Side-chain substitutions in a minibinder against a TIGR03085 family protein

Target, a TIGR03085 family protein from Mycobacteriales (possibly one domain of it): MPWVRSFASLSEFFVHHEDVRRANRLGPRDDLTPALENALWRNVQRGSRFLSRRIDEVGLDIVWRGTQQRITVRTGDPVAELNGSPGELLLYLFGRQAAAQVAVSGPQAAVDAVRNARFGM

Starting binder, 90 residues: QKEEKEKEELFEAIMKWFKEFEKDLVLYLRNRFGDKDKGFKLIRILKKIFKSPFKSLKRSYEKGDFNDNSFQIILSKLFDLIRLIFRIAQ

Predicted complex (target, then binder):
């Protein structure tokens, strides 16, 4: 729906706020409401292909940890998987790979490609 | 209904979020400047800077104008002012 789609700016705010929180030595948030977490997930769904565009030769899947929700962001062989909460996935996709608590799994060649890639705008 | 409830919950989360963002920025400045006079002045300016975006966001929601476009405008102005504060802090 239009109002849900129109909150892409929420991603920018989330990431910048997390930059401040991590500078204050705080870890991942544990106080996100379901509404906010769902909004962040929708932004992961919408933005992941663009934010991961610099990955070459391998596929990429993204999984909301503890749920059945999976996105095939890029097809390829081999395929790497990013697994985490919506907020941490979004943070990772925006290039905060060191701070984000995201599991990267799959065949080593795919994992290495993801780890070496530059995510973000 | 269900869509209206979700919109209201998102708005309330964003309002709380502005307050938490302000609080975390205040903490950052206090940690950097301690009890120095410059730190107190910057924190006071920061808190003033947050008043306008907070009022604008609430007003936008009450008028039915709350969308990505209006939110982006509010954020852009806020971040510009925050960047100015940190430049002065240098």
């Amino acid at each position: 729906m239009p109002w849900v789609r129109s909150f892409a700016s929420l991603s920018e705010f989330f990431v910048h706020h997390e930059d401040v929180r991590r500078a204050n030595r705080l870890g991942p948030r544990d106080d996100l409401t379901p509404a906010l977490e769902n909004a962040l997930w929708r932004n992961v769904q919408r933005g992941s292909r663009f934010l991961s565009r610099r990955i070459d030769e391998v596929g990429l899947d993204i999984v909301w940890r503890g749920t059945q929700q999976r996105i095939t962001v890029r097809t390829g062989d081999p395929v790497a998987e990013l697994n985490g909460s919506p907020g941490e996935l979004l943070l990772y996709l925006f290039g905060r790979q060191a701070a984000a608590q995201v599991a990267v799994s799959g065949p080593q060649a795919a994992v290495d490609a993801v780890r070496n890639a530059r995510f973000g705008m | 209904q269900k869509e209206e409830k979700e919109k209201e919950e998102l708005f309330e989360a964003i309002m709380k979020w502005f307050k938490e963002f302000e609080k975390d920025l205040v903490l950052y400045l206090r940690n950097r400047f301690g009890d120095k006079d410059k730190g107190f002045k910057l924190i006071r300016i920061l808190k003033k800077i947050f008043k306008s975006p907070f009022k604008s966001l609430k007003r936008s929601y009450e008028k039915g104008d709350f969308n990505d476009n209006s939110f982006q405008i509010i954020l852009s102005k806020l971040f510009d002012l925050i960047r100015l504060i940190f430049r002065i802090a240098q």

The site is largely helical, with flanking loops. Binder helix 1 runs past target W3, L36, L10, F13, H17 and N24, while binder helix 3 covers target S9, F13 and H16. All structures and effects on binding are computed, not measured. Each trial modifies the parent, the best design so far. Residues belong to the binder unless marked as the target's.

Trial 1. After F54T/Q72R, the binder likely binds tighter. Position 54, in helix 2, has no stable target contact as either residue. In helix 3, Q72 rests against target S9, whereas arginine only grazes it. These contacts do not explain the gain. Both substitutions are carried forward.

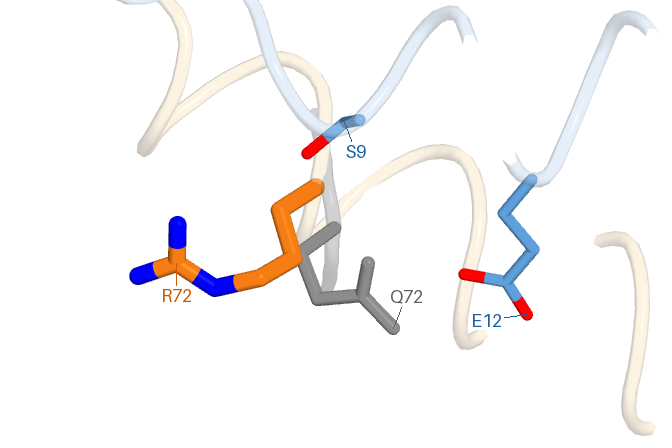
Q72R near target S9 and E12, with the old side chain gray, the new one orange and target residues blue. Throughout, dashed lines are the polar contacts of just the one model drawn; the text follows the consensus of the predictions, so the two can differ.

Trial 2. Predicted affinity for K7M/L27H/F71V is compromised. In helix 1, positions 7 and 27 keep their contacts with target W3 and N24. In helix 3, F71 spans target F7, S9 and L10, but valine reaches only F7. Reduced nonpolar coverage is a plausible cause. The parent stays.

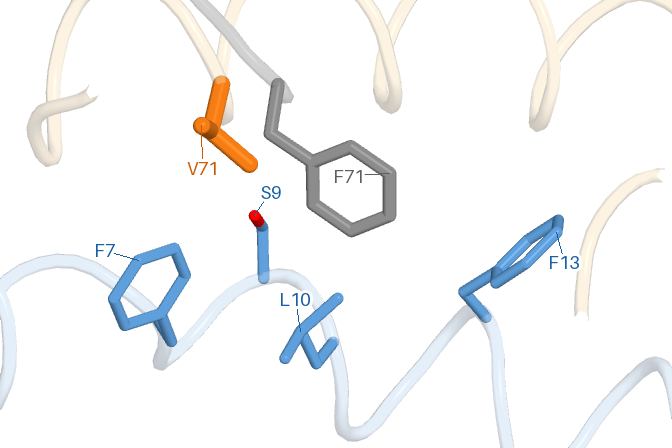
F71V with target F7, S9, L10 and F13.

Trial 3. D24E/D68W/L75Y is predicted to underperform the parent by a wide margin. In helix 1, glutamate loses D24's hydrogen bond to target H17. In helix 3, tryptophan gives up D68's hydrogen bonds to the target A8 and S9 backbone, bonding to target S6 instead. Y75 hydrogen-bonds to target S9 but leaves target F13. The new bonds apparently cannot replace what is lost.

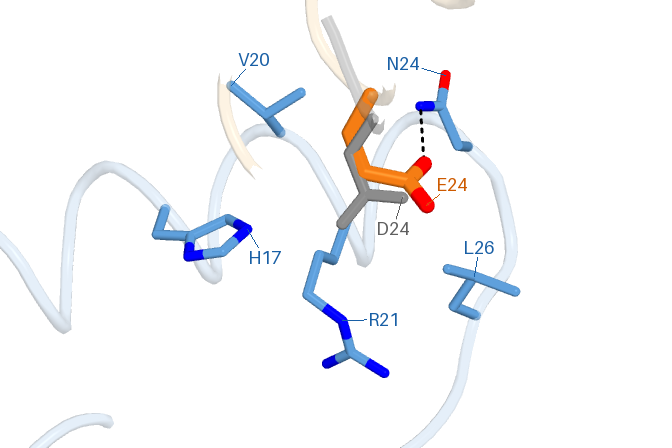
D24E with target H17, V20, R21 and N24.

Trial 4. Bearing E3D/E6Q/F71M, the binder is expected to bind much less strongly. Early in helix 1, the shorter D3 loses a hydrogen bond and packing with target W3, and Q6 loses an already faint contact. Methionine only brushes target S9, abandoning target F7 and L10. Losses at either position 3 or 71 could be responsible.

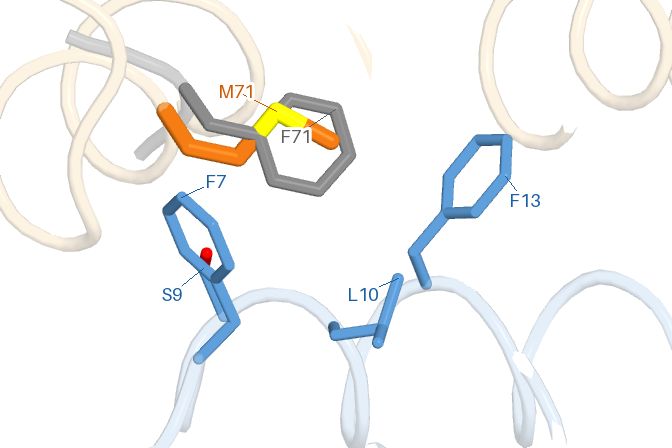
F71M with target F7, S9, L10 and F13.

Trial 5. After E3Y/D24Q/D68T, the binder likely binds far more loosely. Y3 loses target W3, Q24 loses target H17, and T68 loses the hydrogen bonds to target A8 and S9. Three acidic anchors go together, so their costs cannot be separated.

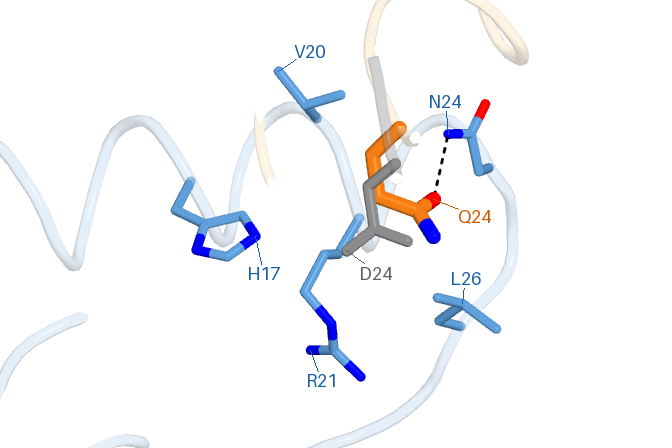
D24Q with target H17, V20, R21 and N24.

Trial 6. Computed affinity for W17F/E20Q is reduced. Midway along helix 1, W17 contacts target L10, F13, F14, R29 and L36 and hydrogen-bonds to target H17. Phenylalanine cannot make that bond and also leaves target L10 and F14. Q20 removes a like-charge pairing with target D31, but the pose shifts, and any relief seems outweighed.

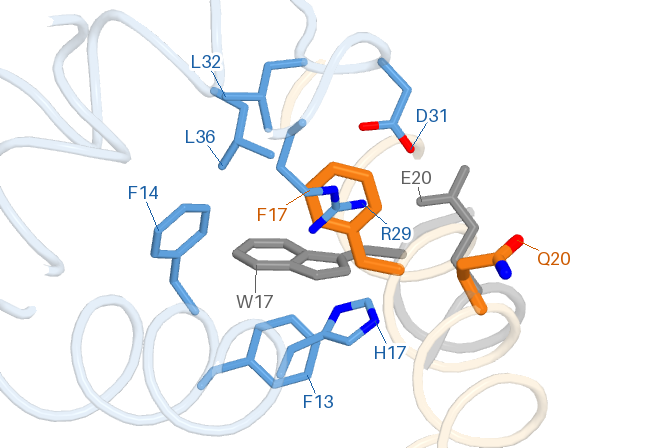
W17F/E20Q with target F13, H17, R29, D31 and L36.

Trial 7. K7E is predicted to outperform the parent. Lysine simply lies against target W3. Glutamate keeps that contact, adds a hydrogen bond to it and reaches target V4, while binder L10 gains target V4 and A39. Closer engagement of the target's N-terminus probably accounts for the gain. E7 is carried forward.

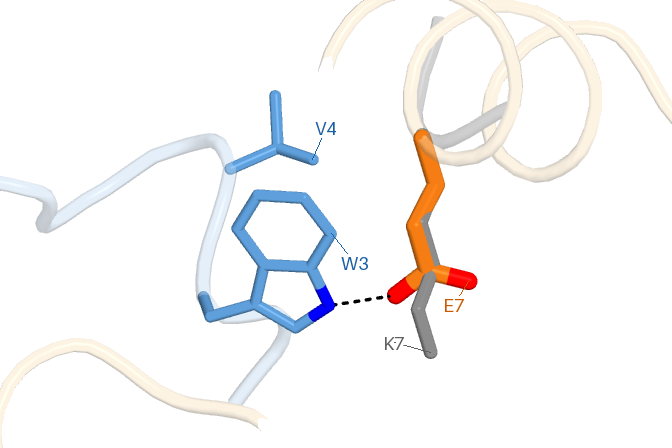
K7E with target W3 and V4.

Trial 8. Bearing E9A/W17E/D68E, the binder is expected to bind more strongly. Position 9, in helix 1, grazes target A35 either way. E17 covers less surface than tryptophan but keeps target F13 and L36 and forms a salt bridge with target R29. E68 preserves the hydrogen bonds to target A8 and S9 and adds packing against both. Elsewhere, K16 pairs with target D31, and E7 loses its hydrogen bond. Better charge pairing may contribute. All three substitutions enter the parent.

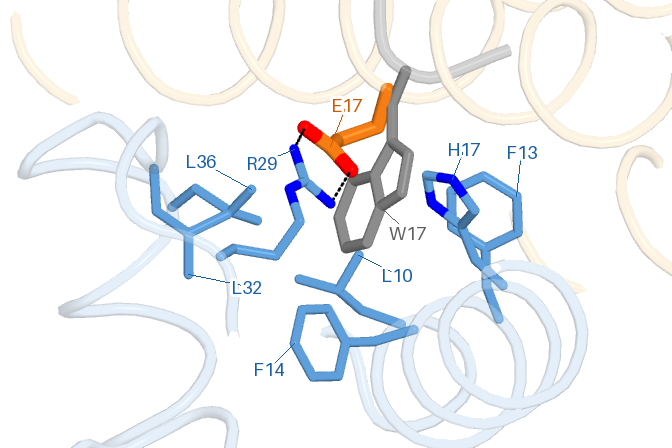
W17E with target F13, H17, R29 and L36.

Trial 9. After A9Y/F21S, the binder likely binds far more loosely. Tyrosine still only grazes target A35. In helix 1, S21 touches target F13 and H17 as F21 does, but offers far less nonpolar surface. The pose shifts, and F66 and E68 lose target F7, suggesting that the ring helps seat the binder.

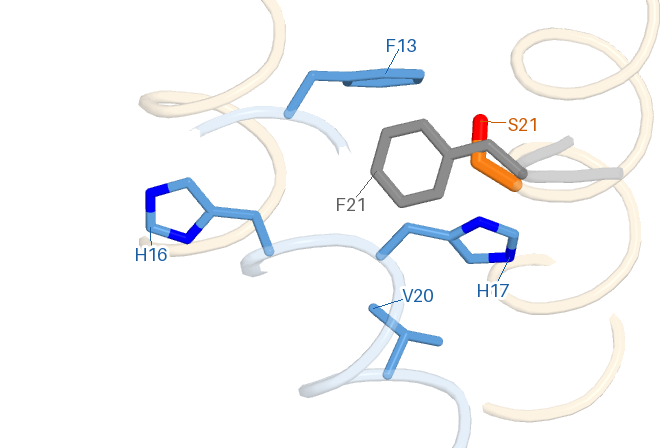
F21S with target F13, H16, H17 and V20.

Trial 10. Predicted affinity for E17L/E68D/F71L is essentially unaltered. L17 keeps target F13 and L36 without the salt bridge, and E20 now pairs with target R29, perhaps compensating. D68 retains the hydrogen bonds to target A8 and S9. Of F71's partners, leucine keeps only target L10, so full coverage is not always needed. The parent stays.

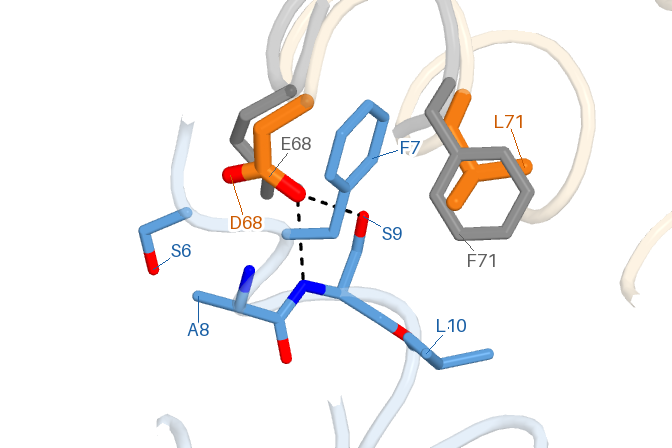
E68D/F71L with target F7, A8, S9 and L10.

Trial 11. D24F/L27M/R72I is predicted to fall far short of the parent. Phenylalanine trades D24's hydrogen bond to target H17 and salt bridge with target R21 for packing on target V20, N24 and L26. M27 loses target N24, I72 remains peripheral, and the pose shifts. Nonpolar contact seems a poor exchange for those polar bonds, although position 72 may share the blame.

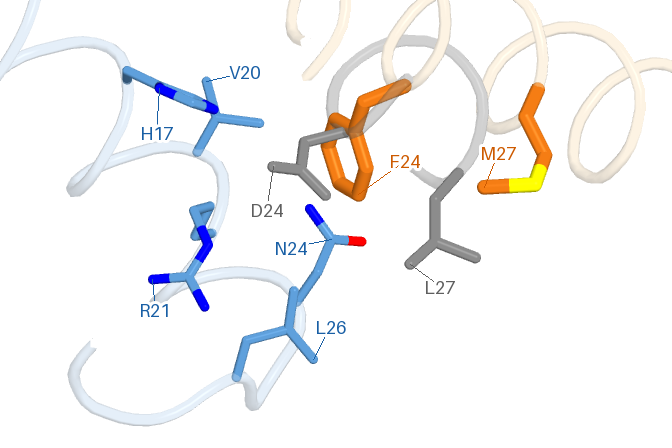
D24F/L27M with target H17, V20, R21, N24 and L26.

Trial 12. Bearing E68D alone, the binder is expected to bind less strongly. The shorter acid touches only target S6 and loses the hydrogen bonds to target A8 and S9. Aspartate makes those bonds in trial 10 and in earlier parents, so its success appears to depend on the surrounding residues.

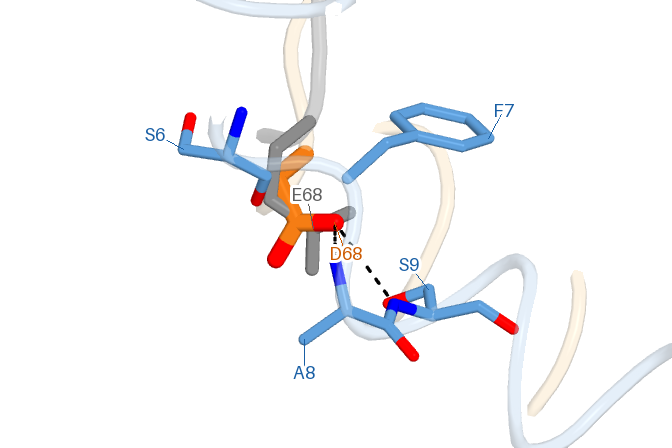
E68D with target S6, F7, A8 and S9.

Trial 13. After R72L, the binder likely binds far more loosely. Leucine sits closer against target S9 than arginine does, yet the pose shifts, binder L10 loses target F7, and the salt bridge from K16 to target D31 breaks. The local contact does not explain this, but with trial 11 it suggests that this edge prefers a polar residue.

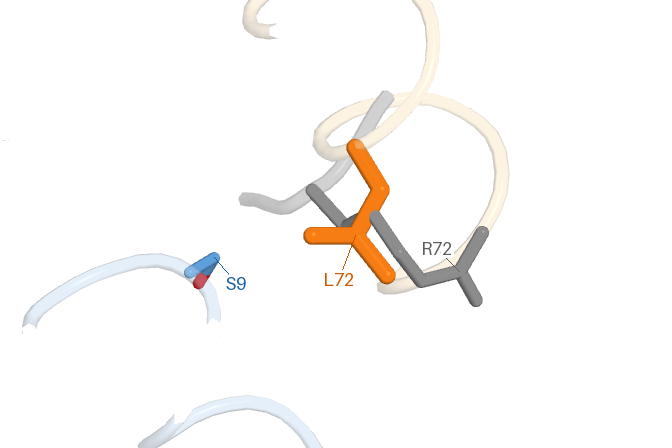
R72L beside target S9.

Trial 14. Computed affinity for E3F/I14W/D24H is severely compromised. F3 loses target W3. In helix 1, W14 extends beyond target L10 to target V4, S9 and F13, while binder L10, F66 and E68 all lose target F7. H24 keeps the hydrogen bond to target H17 but not the salt bridge with target R21. Crowding by tryptophan and the lost charge are both plausible causes.

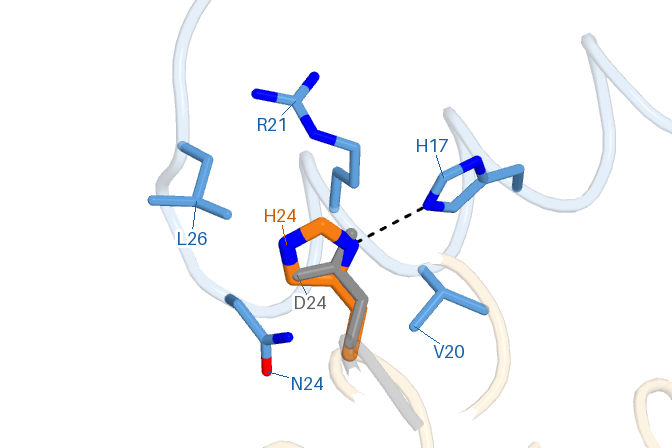
D24H with target H17, V20, R21 and N24.

Trial 15. F79V is predicted to underperform the parent greatly. In helix 3, F79 lies against target F13 and H16. Valine touches target E12 and F13 but loses H16, and the pose shifts. A small branched side chain probably cannot fill the ring's place.

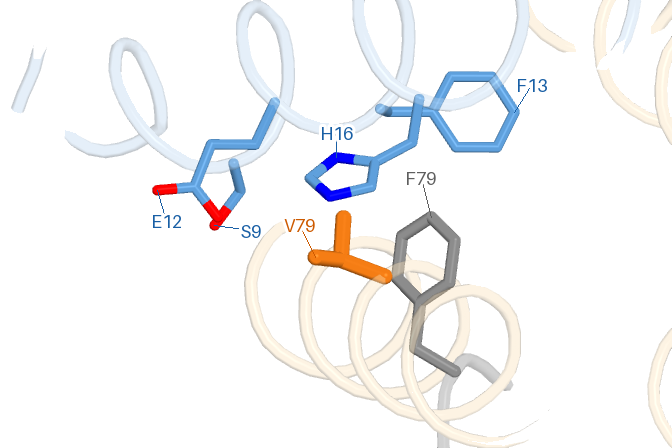
F79V with target E12, F13 and H16.

Trial 16. Bearing F79L, the binder is expected to bind much less strongly. Leucine reaches both target F13 and H16, as well as E12, yet E17 loses target F13 and binder L10 loses target F7. Taken with valine, this suggests that a broad aromatic face matters more than merely touching the same partners.

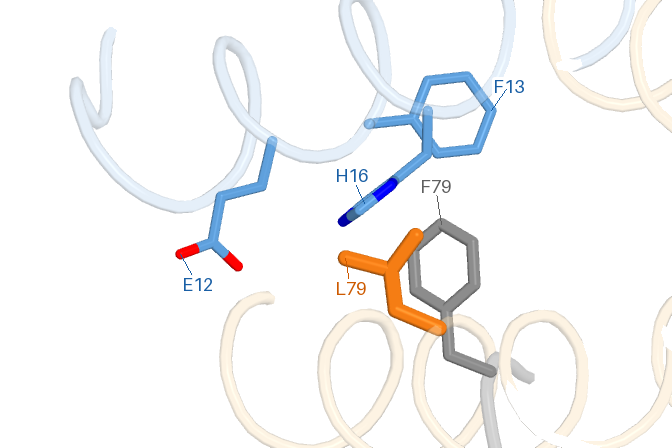
F79L with target E12, F13 and H16.

Trial 17. After E68L, the binder likely binds far more loosely. Leucine has no oxygen on its side chain to accept hydrogen bonds from the target A8 and S9 backbone. It lies against target W3 instead, and the pose shifts. This supports an anchoring role for the carboxylate.

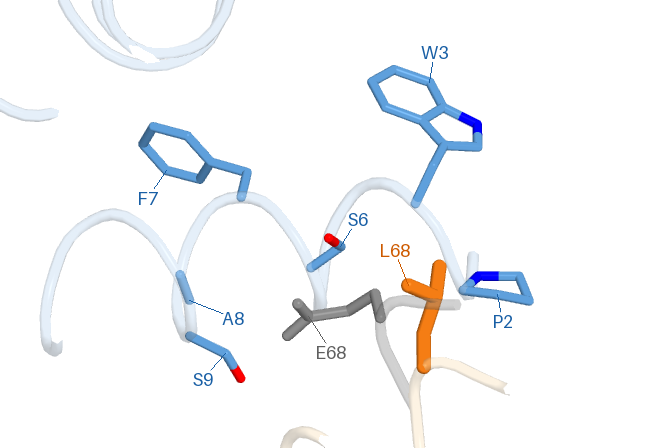
E68L with target W3, F7, A8 and S9.

Trial 18. Predicted affinity for N67Q is sharply reduced. N67, in the loop before helix 3, only brushes target R5 and F7, and glutamine makes no lasting contact. The pose shifts, and I14 loses target L10. So faint a contact hardly explains the loss; asparagine may instead shape the loop that positions F66 and E68.

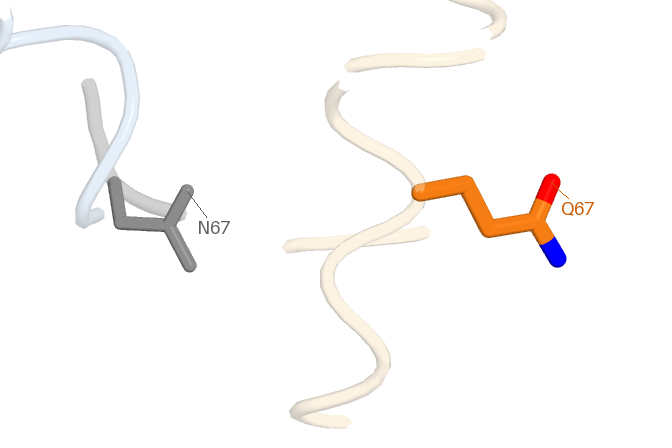
N67Q, with the old binder laid onto the new pose and no target residue close enough to draw.

The best design is that of trial 8, carrying K7E/E9A/W17E/F54T/D68E/Q72R. It is predicted to bind far better than the start, with a confidently modelled interface.

Final binder: QKEEKEEEALFEAIMKEFKEFEKDLVLYLRNRFGDKDKGFKLIRILKKIFKSPTKSLKRSYEKGDFNENSFRIILSKLFDLIRLIFRIAQ

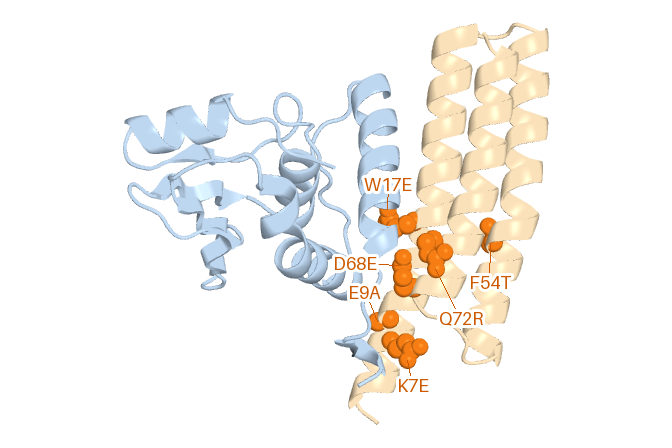
The final complex, with the target pale blue, the binder pale orange and side chains that differ from the start as orange spheres.

The predictions favor a nonpolar center held between acidic anchors. The center needs phenylalanine at 79 against target F13 and H16, and probably at 21 against target F13 and H17. Position 71 does best with a sizeable hydrophobic residue that reaches target L10, supported by I14 and L75. The anchors are an acid at 68, preferably glutamate, bonding to target A8 and S9, and probably D24 facing target H17 and R21. Glutamate is favored at 7, and perhaps at 3, near target W3. It also suits 17, beside target R29, though leucine is tolerated there in one combination. The models argue for keeping N67 and a polar residue at 72 despite their faint contacts, and against shrinking the central rings or replacing the anchors with hydrophobic side chains.